# Nanobody variants against a Pseudomonas DUF2591 protein

The target is a DUF2591 domain-containing protein from Pseudomonas, possibly a single domain of it. The site spans helical surface, neighbouring loops and strand residues.

Target sequence: MSHLVSVRTEDLAGPALVWAIETIEGAAPPSAGQLQLAFCAAPADDAQCERLITKYSVWVEPGHRADWVADTKRDPFQRVHGETRAIAVCRAVLAKAIGKTCSVPAELV

Starting nanobody: QLQLVESGGGLVQAGGSMRLSCAASRNIRFPIMGWHRQAPGKQRELVAKIISEFIFYADSVKGRFTISRDNTKNTVYLQMNSLKVEDTAVYYCAALDPKEFQWYWGQGTQVTVSS

The predicted pose of the binder on its target:
Amino acid sequence: MSHLVSVRTEDLAGPALVWAIETIEGAAPPSAGQLQLAFCAAPADDAQCERLITKYSVWVEPGHRADWVADTKRDPFQRVHGETRAIAVCRAVLAKAIGKTCSVPAELV
Amino acid sequence: QLQLVESGGGLVQAGGSMRLSCAASRNIRFPIMGWHRQAPGKQRELVAKIISEFIFYADSVKGRFTISRDNTKNTVYLQMNSLKVEDTAVYYCAALDPKEFQWYWGQGTQVTVSS
């Protein structure tokens, strides 16, 4: 039985956010019938963040409370926030790629 | 349950062309579909994928391979031109079910490029 929980894409954080972005951007597929996850502390390093911005035409800017605001340029109604620039960018990419909700393993929430 | 079925693989000489097809058993619009490949002794790698309205290619195939979808939305194609020996691999179709956030894989089709 799958142990997935539904999370709003704009609320993805920590390991769940890393897992989600690596799922859509990862270069190596999982082994047959299973998805293997590699944990990391941050969703993207600076170089990967710039690649995502270019790939998905992300608009990202500083927000009001030392946070960041991002969207894809043609969907301002899916504006998302993030504590860091990378978090905001990854959330915007996921919102564009998969929509408003994401099913993630329960242990990562 | 969803099944992906690849077709079109085989033997081809270097410089040649080949077209792979992948049909899904359900008429579901998948926002993410793509092709991966695994050469002998290597890890499986991304070849090309369509994410929503975006198309991405591995650097090693840019300009030679083209991914596309049928308007019926349940079939994805990979047109491979200017094939090289290093393109020899088993090619796998993949689709991400957005509700389950689960990858589905085909059984793979062998592509062999002879010099």
């Amino acid at each position: 039985m799958s142990h997935l929980v539904s999370v709003r894409t704009e609320d993805l954080a920590g390991p769940a956010l890393v897992w989600a972005i690596e799922t859509i951007e990862g270069a190596a597929p999982p082994s047959a019938g299973q998805l293997q996850l590699a944990f990391c502390a941050a969703p993207a390093d600076d170089a990967q963040c710039e690649r995502l911005i270019t790939k998905y035409s992300v608009w990202v800017e500083p927000g009001h409370r030392a946070d960041w605001v991002a969207d894809t340029k043609r969907d301002p109604f899916q504006r998302v926030h993030g504590e860091t620039r990378a978090i905001a960018v990854c959330r915007a990419v996921l919102a564009k790629a998969i929509g408003k909700t994401c099913s993630v393993p329960a242990e990562l929430v | 349950q969803l099944q992906l079925v690849e077709s079109g693989g085989g033997l081809v000489q270097a410089g040649g062309s080949m077209r792979l097809s992948c049909a899904a058993s359900r008429n579901i619009r998948f926002p993410i579909m793509g092709w991966h490949r695994q050469a002998p002794g290597k890890q499986r790698e991304l070849v090309a994928k369509i994410i929503s309205e975006f198309i991405f290619y591995a650097d090693s195939v840019k300009g030679r391979f083209t991914i596309s979808r049928d308007n019926t939305k349940n079939t994805v194609y990979l047109q491979m031109n200017s094939l090289k020996v290093e393109d020899t691999a088993v090619y796998y179709c993949a689709a991400l079910d957005p509700k389950e956030f689960q990858w589905y894989w085909g059984q793979g089709t062998q592509v062999t490029v002879s010099s």

Every complex here is modelled and every binding outcome predicted, with nothing measured. Numbering is sequential along each chain, not by an antibody scheme. Each variant is made from the running best, initially the starting nanobody, which has no reliable placement on the target.

## CDR2 and CDR3

Binder Glu53 to Gln, in CDR2, is expected to reduce affinity. It removes a negative charge, but neither design docks convincingly, so contacts cannot explain the result.

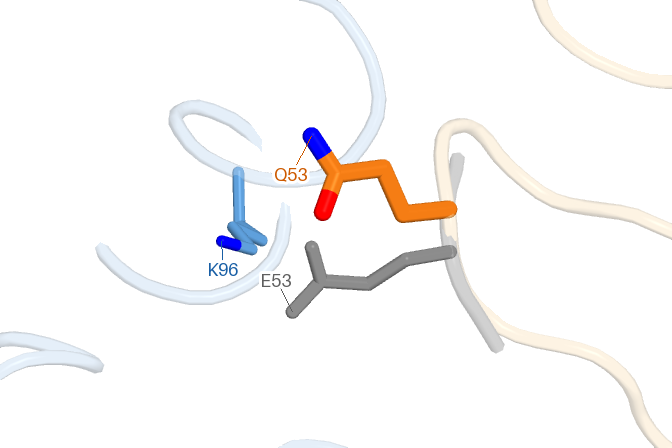
Glu53 to Gln near target Lys96, with the old side chain gray, the new one orange and target residues blue. Only one of the repeated predictions is pictured each time, with dashes for its possible hydrogen bonds; the text follows the consensus of the predictions, so the two can differ.

Ser52 to Ala and Phe54 to Tyr in CDR2, with Leu96 to Pro in CDR3, lower predicted affinity. Proline restricts the backbone, but the binding mode stays unresolved and no mutation can be singled out.

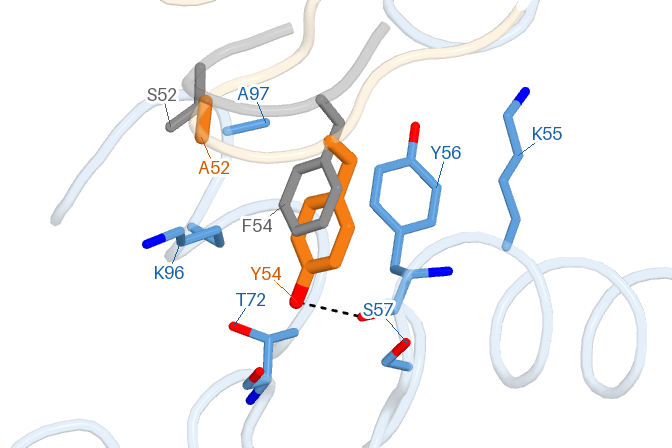
Phe54 to Tyr and Ser52 to Ala, with target Tyr56, Thr72 and Lys96.

Pairing binder Phe54 to Tyr with Phe101 to Gly is also expected to reduce affinity. Glycine strips a large hydrophobic side chain from CDR3, and placement remains uncertain.

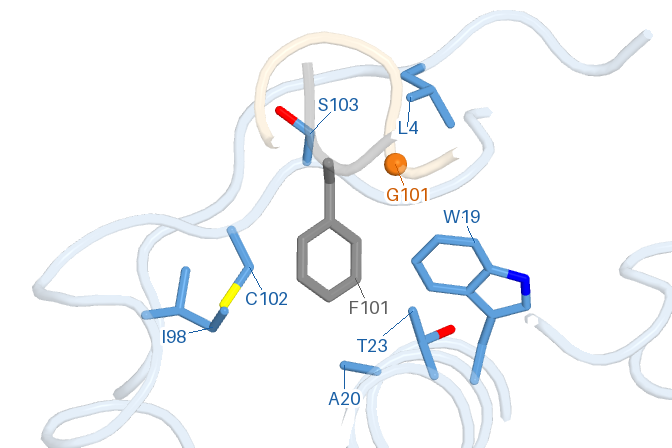
Phe101 to Gly, with target Trp19, Thr23 and Ile98.

For Trp103 to Ser in CDR3, the prediction is reduced affinity. A broad aromatic ring gives way to a small polar group, with no dependable contacts to compare.

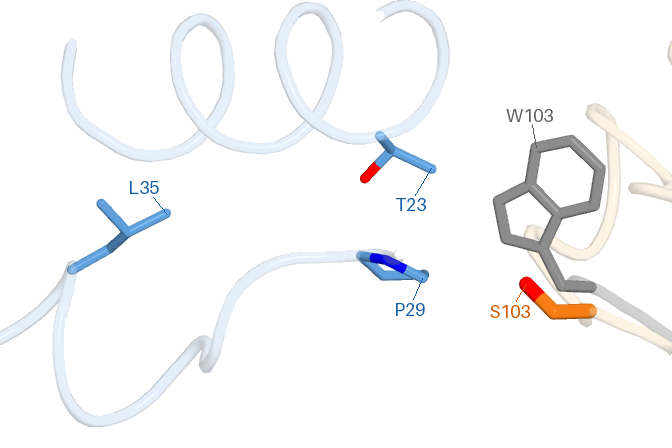
Trp103 to Ser, with target Thr23, Pro29 and Leu35.

With Ile51 to Asn in CDR2 and Glu100 to Asp in CDR3, expected affinity falls. One side chain turns polar and the other shortens, while the complex stays ill-defined.

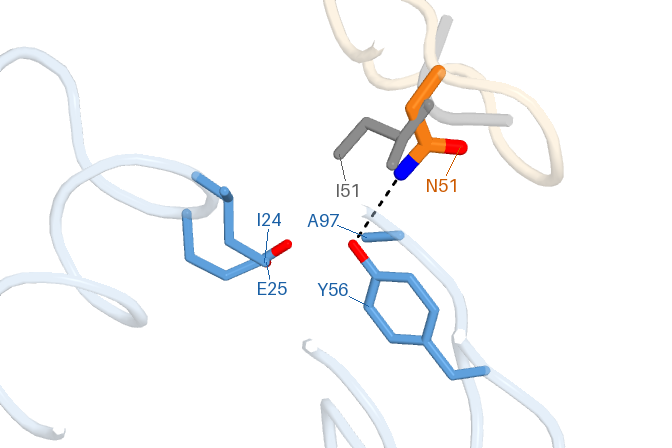
Ile51 to Asn, with target Ile24, Tyr56 and Ala97.

Binder Phe101 to Leu is expected to reduce affinity. A branched aliphatic side chain keeps the position hydrophobic but does not settle the nanobody on the target.

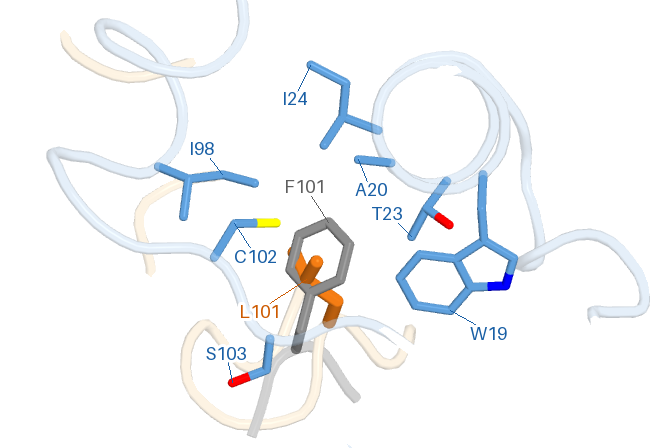
Phe101 to Leu, with target Trp19, Thr23 and Ile98.

Ile32 to Leu, Lys49 to Ser and Phe101 to Val, one in each CDR, together lower predicted affinity. Without a trustworthy pose, the cause is unclear.

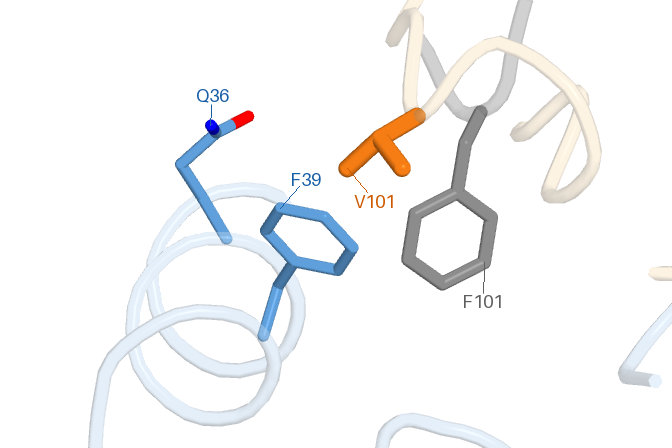
Phe101 to Val, with target Gln36 and Phe39 and the old binder laid onto the new pose.

Combining binder Glu53 to Asp, Phe54 to Val and Trp103 to His is expected to reduce affinity. All three side chains shrink, and docking remains uncertain. The starting nanobody is still the running best.

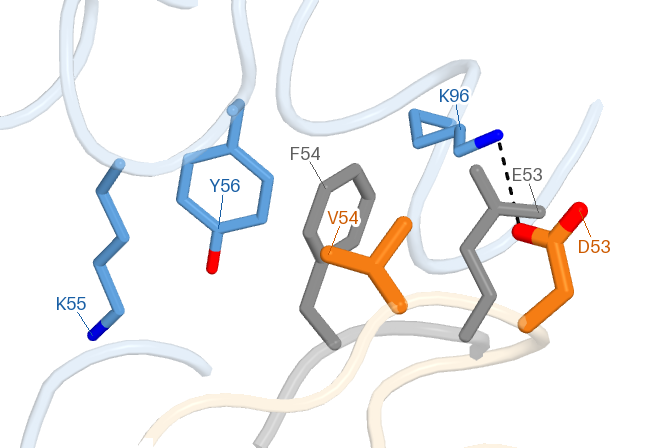
Phe54 to Val and Glu53 to Asp, with target Lys55, Tyr56 and Lys96.

Binder Phe101 to Met is expected to enhance affinity greatly. The complex is now well defined, with Met101 nestled against target Trp19, Ala20, Thr23 and Ile98 on the helices and Cys102 and Ser103 on a strand. Because leucine does not help here, hydrophobicity alone seems insufficient. Methionine's flexible, unbranched chain probably fits a recess that a ring or a branch fills poorly. This variant becomes the running best.

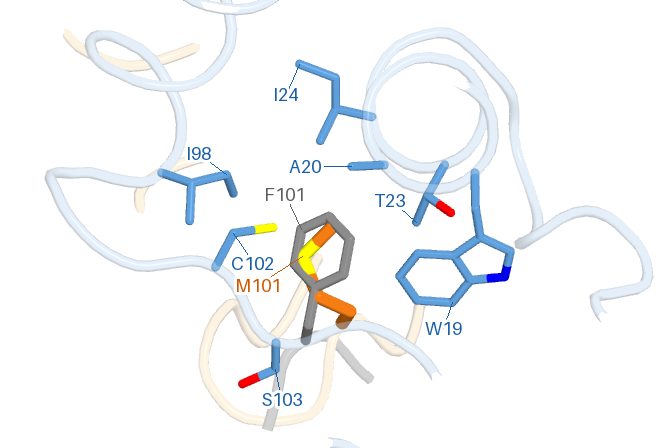
Phe101 to Met, with target Trp19, Ala20, Thr23, Ile98 and Cys102.

In CDR2, Glu53 to Asp with Phe54 to Trp enhances predicted affinity. Glu53 forms salt bridges with target Lys73 and Lys96, whereas Asp53 keeps only the Lys96 bridge. Phe54 rests against target Tyr56, Lys73 and Lys96; Trp54 covers target Tyr56, Thr72, Val93, Lys96 and Ala97 and hydrogen-bonds to the Tyr56 backbone.

Elsewhere, binder Lys49 gains a hydrogen bond to the target Glu25 backbone, and binder Trp103 shifts its packing from target Ile24 to Gly26, bonding to that backbone too. The larger ring and NH donor of Trp54 may explain the gain, though neither mutation is tested alone. Both carry forward.

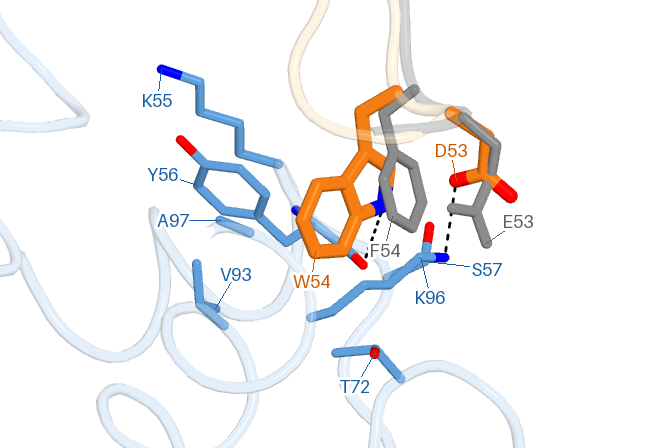
Phe54 to Trp and Glu53 to Asp, with target Tyr56, Thr72, Val93 and Lys96.

## The base of CDR3 and the surrounding loops

Binder Leu96 to His is expected to reduce affinity sharply. Leucine only grazes target Thr23, Ile24 and Ile98, and histidine just brushes Thr23. CDR2 also suffers: Lys49 and Trp54 lose their hydrogen bonds to the target backbone, and Ser52 leaves target Lys96. A polar ring here may disturb how the loops sit together.

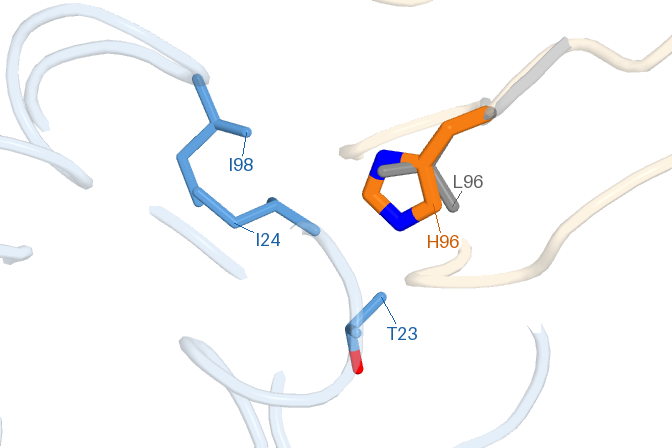
Leu96 to His, with target Thr23, Ile24 and Ile98.

Phe30 to Leu in CDR1, Ile51 to Val in CDR2 and Lys99 to Glu in CDR3 are together expected to enhance affinity. Position 30 has no lasting target contact in either form. Val51 keeps isoleucine's contact with target Ala97 but gives up Tyr56, and position 99 bonds to target Ser103 through its own backbone either way. Binder Arg29 gains a hydrogen bond to the target Ile98 backbone, while binder Trp54 loses touch with target Val93. These small shifts do not clearly explain the gain. All three mutations enter the running best.

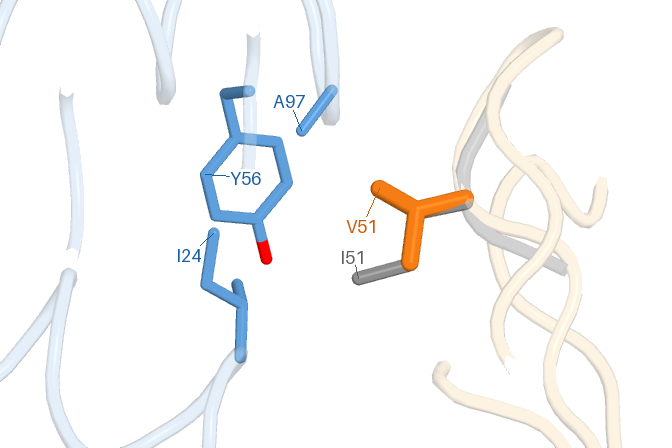
Ile51 to Val, with target Ile24, Tyr56 and Ala97.

With binder Asp53 to Tyr, Leu96 to Phe and Met101 to Leu, expected affinity drops steeply, and the nanobody no longer has a reliable placement. The variant removes the charge paired with target Lys96, puts a ring at the CDR3 base and replaces the methionine beside target Trp19. Any of these could contribute.

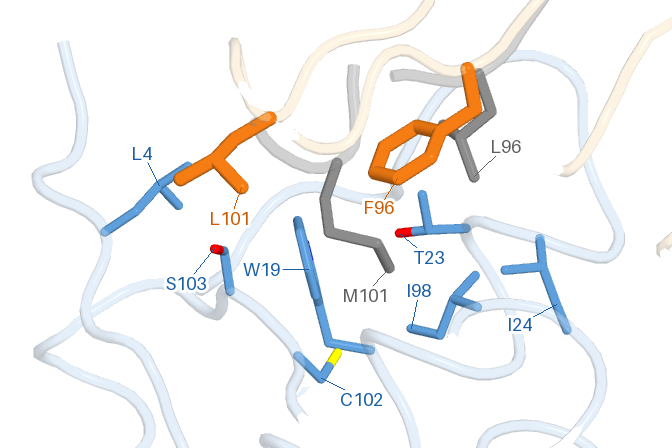
Met101 to Leu and Leu96 to Phe, laid onto the earlier design's pose, with target Trp19, Thr23 and Ile98.

## Aromatic side chains of the interface

Binder Trp103 to Lys brings a large predicted reduction in affinity. Tryptophan lies against target Gly26 and Ala27 and hydrogen-bonds to the backbones of Thr23 and Gly26. Lysine bonds to the Gly26 and Ala27 backbones but loses the packing, and binder framework residue Trp105 also parts from Ala27. This target loop appears to need a broad, flat partner that hydrogen bonds alone cannot replace.

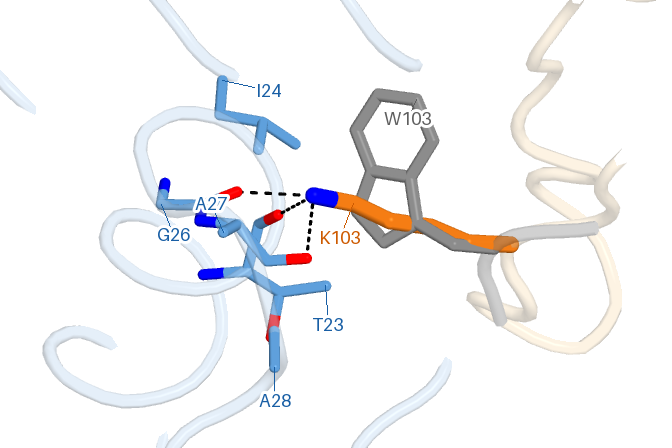
Trp103 to Lys, with target Thr23, Gly26 and Ala27.

Phe56 to Leu in CDR2 is expected to reduce affinity. Both side chains contact target Lys55 and Tyr56, and binder Val51 even gains contact with Tyr56, so the contacts do not explain the loss. An aromatic face may simply match the tyrosine ring and lysine's aliphatic stem better.

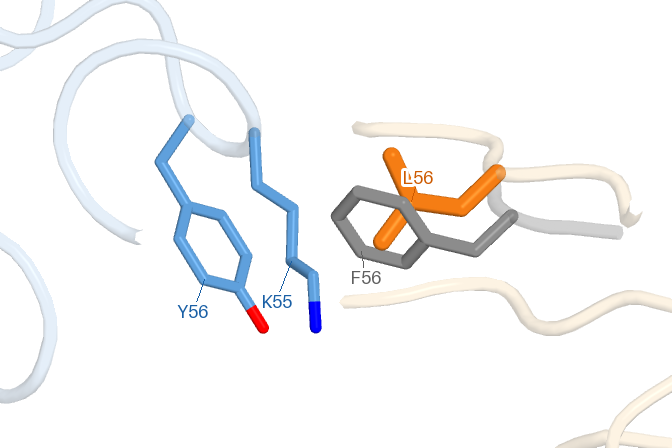
Phe56 to Leu, with target Lys55 and Tyr56.

## Side chains facing the target helices

Together, binder Ile32 to Phe, Phe56 to Leu and Leu96 to Tyr greatly reduce predicted affinity. In the running best, Ile32 meets target Ile24, Phe56 meets target Lys55 and Tyr56, and Leu96 also skims Ile24. The variant has no dependable pose, perhaps because two new rings crowd the same helical surface.

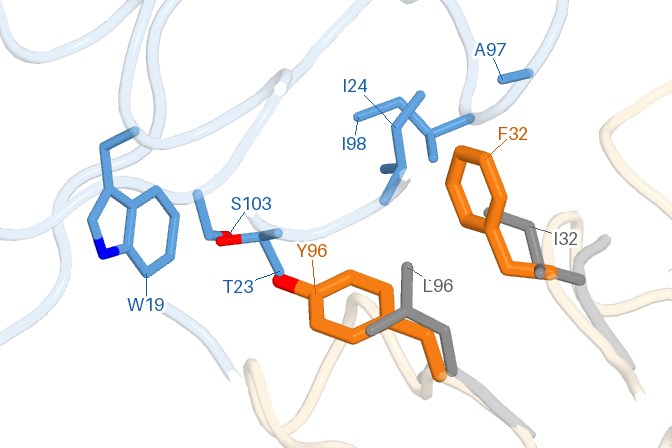
Ile32 to Phe and Leu96 to Tyr, laid onto the earlier design's pose, with target Thr23, Ile24 and Ile98.

On its own, binder Leu96 to Tyr is expected to reduce affinity greatly. Leucine's light contacts give way to packing against target Thr23. Binder Pro31 gains contact with target Ile98, and binder Pro98 and Glu99 gain hydrogen bonds to target Ser103 and Thr101, respectively, the former between backbones. However, binder Met101 loses target Ala20 and Thr23, and binder Trp54 loses its bond to the target Tyr56 backbone. The ring seems to displace anchors that matter more than the added contacts.

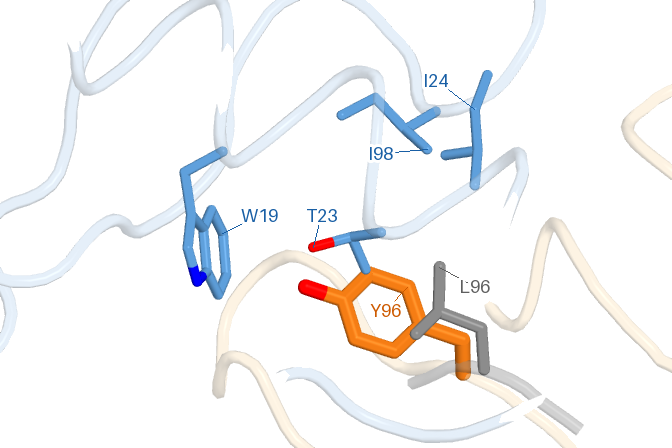
Leu96 to Tyr, with target Trp19, Thr23, Ile24 and Ile98.

## The whole interface

The best design overall carries Phe30 to Leu, Ile51 to Val, Glu53 to Asp, Phe54 to Trp, Lys99 to Glu and Phe101 to Met. Its interface is confidently modelled, and its predicted affinity is far above that of the start.

Final nanobody: QLQLVESGGGLVQAGGSMRLSCAASRNIRLPIMGWHRQAPGKQRELVAKIVSDWIFYADSVKGRFTISRDNTKNTVYLQMNSLKVEDTAVYYCAALDPEEMQWYWGQGTQVTVSS

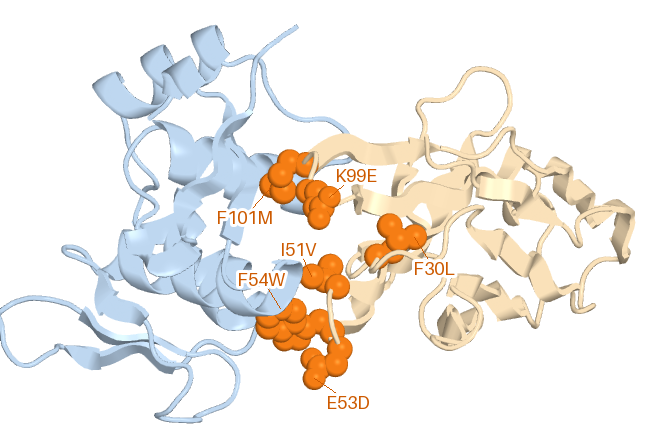
The final complex, with the target pale blue, the binder pale orange and side chains that differ from the start as orange spheres.

In CDR3, the predictions favor a flexible, unbranched methionine at 101 against target Trp19, Ala20, Thr23 and Ile98, and a broad tryptophan at 103 over target Gly26 and Ala27. In CDR2, they favor phenylalanine at 56 beside target Lys55 and Tyr56. They also favor, as a pair, an acidic aspartate at 53 facing target Lys96 and a tryptophan at 54 that both packs and bonds to the target Tyr56 backbone.

Binder position 96 is best kept as leucine, however light its contacts. The predictions argue against rings there, branched or aromatic replacements for Met101, small or charged replacements for Trp103, and removing the negative charge at 53.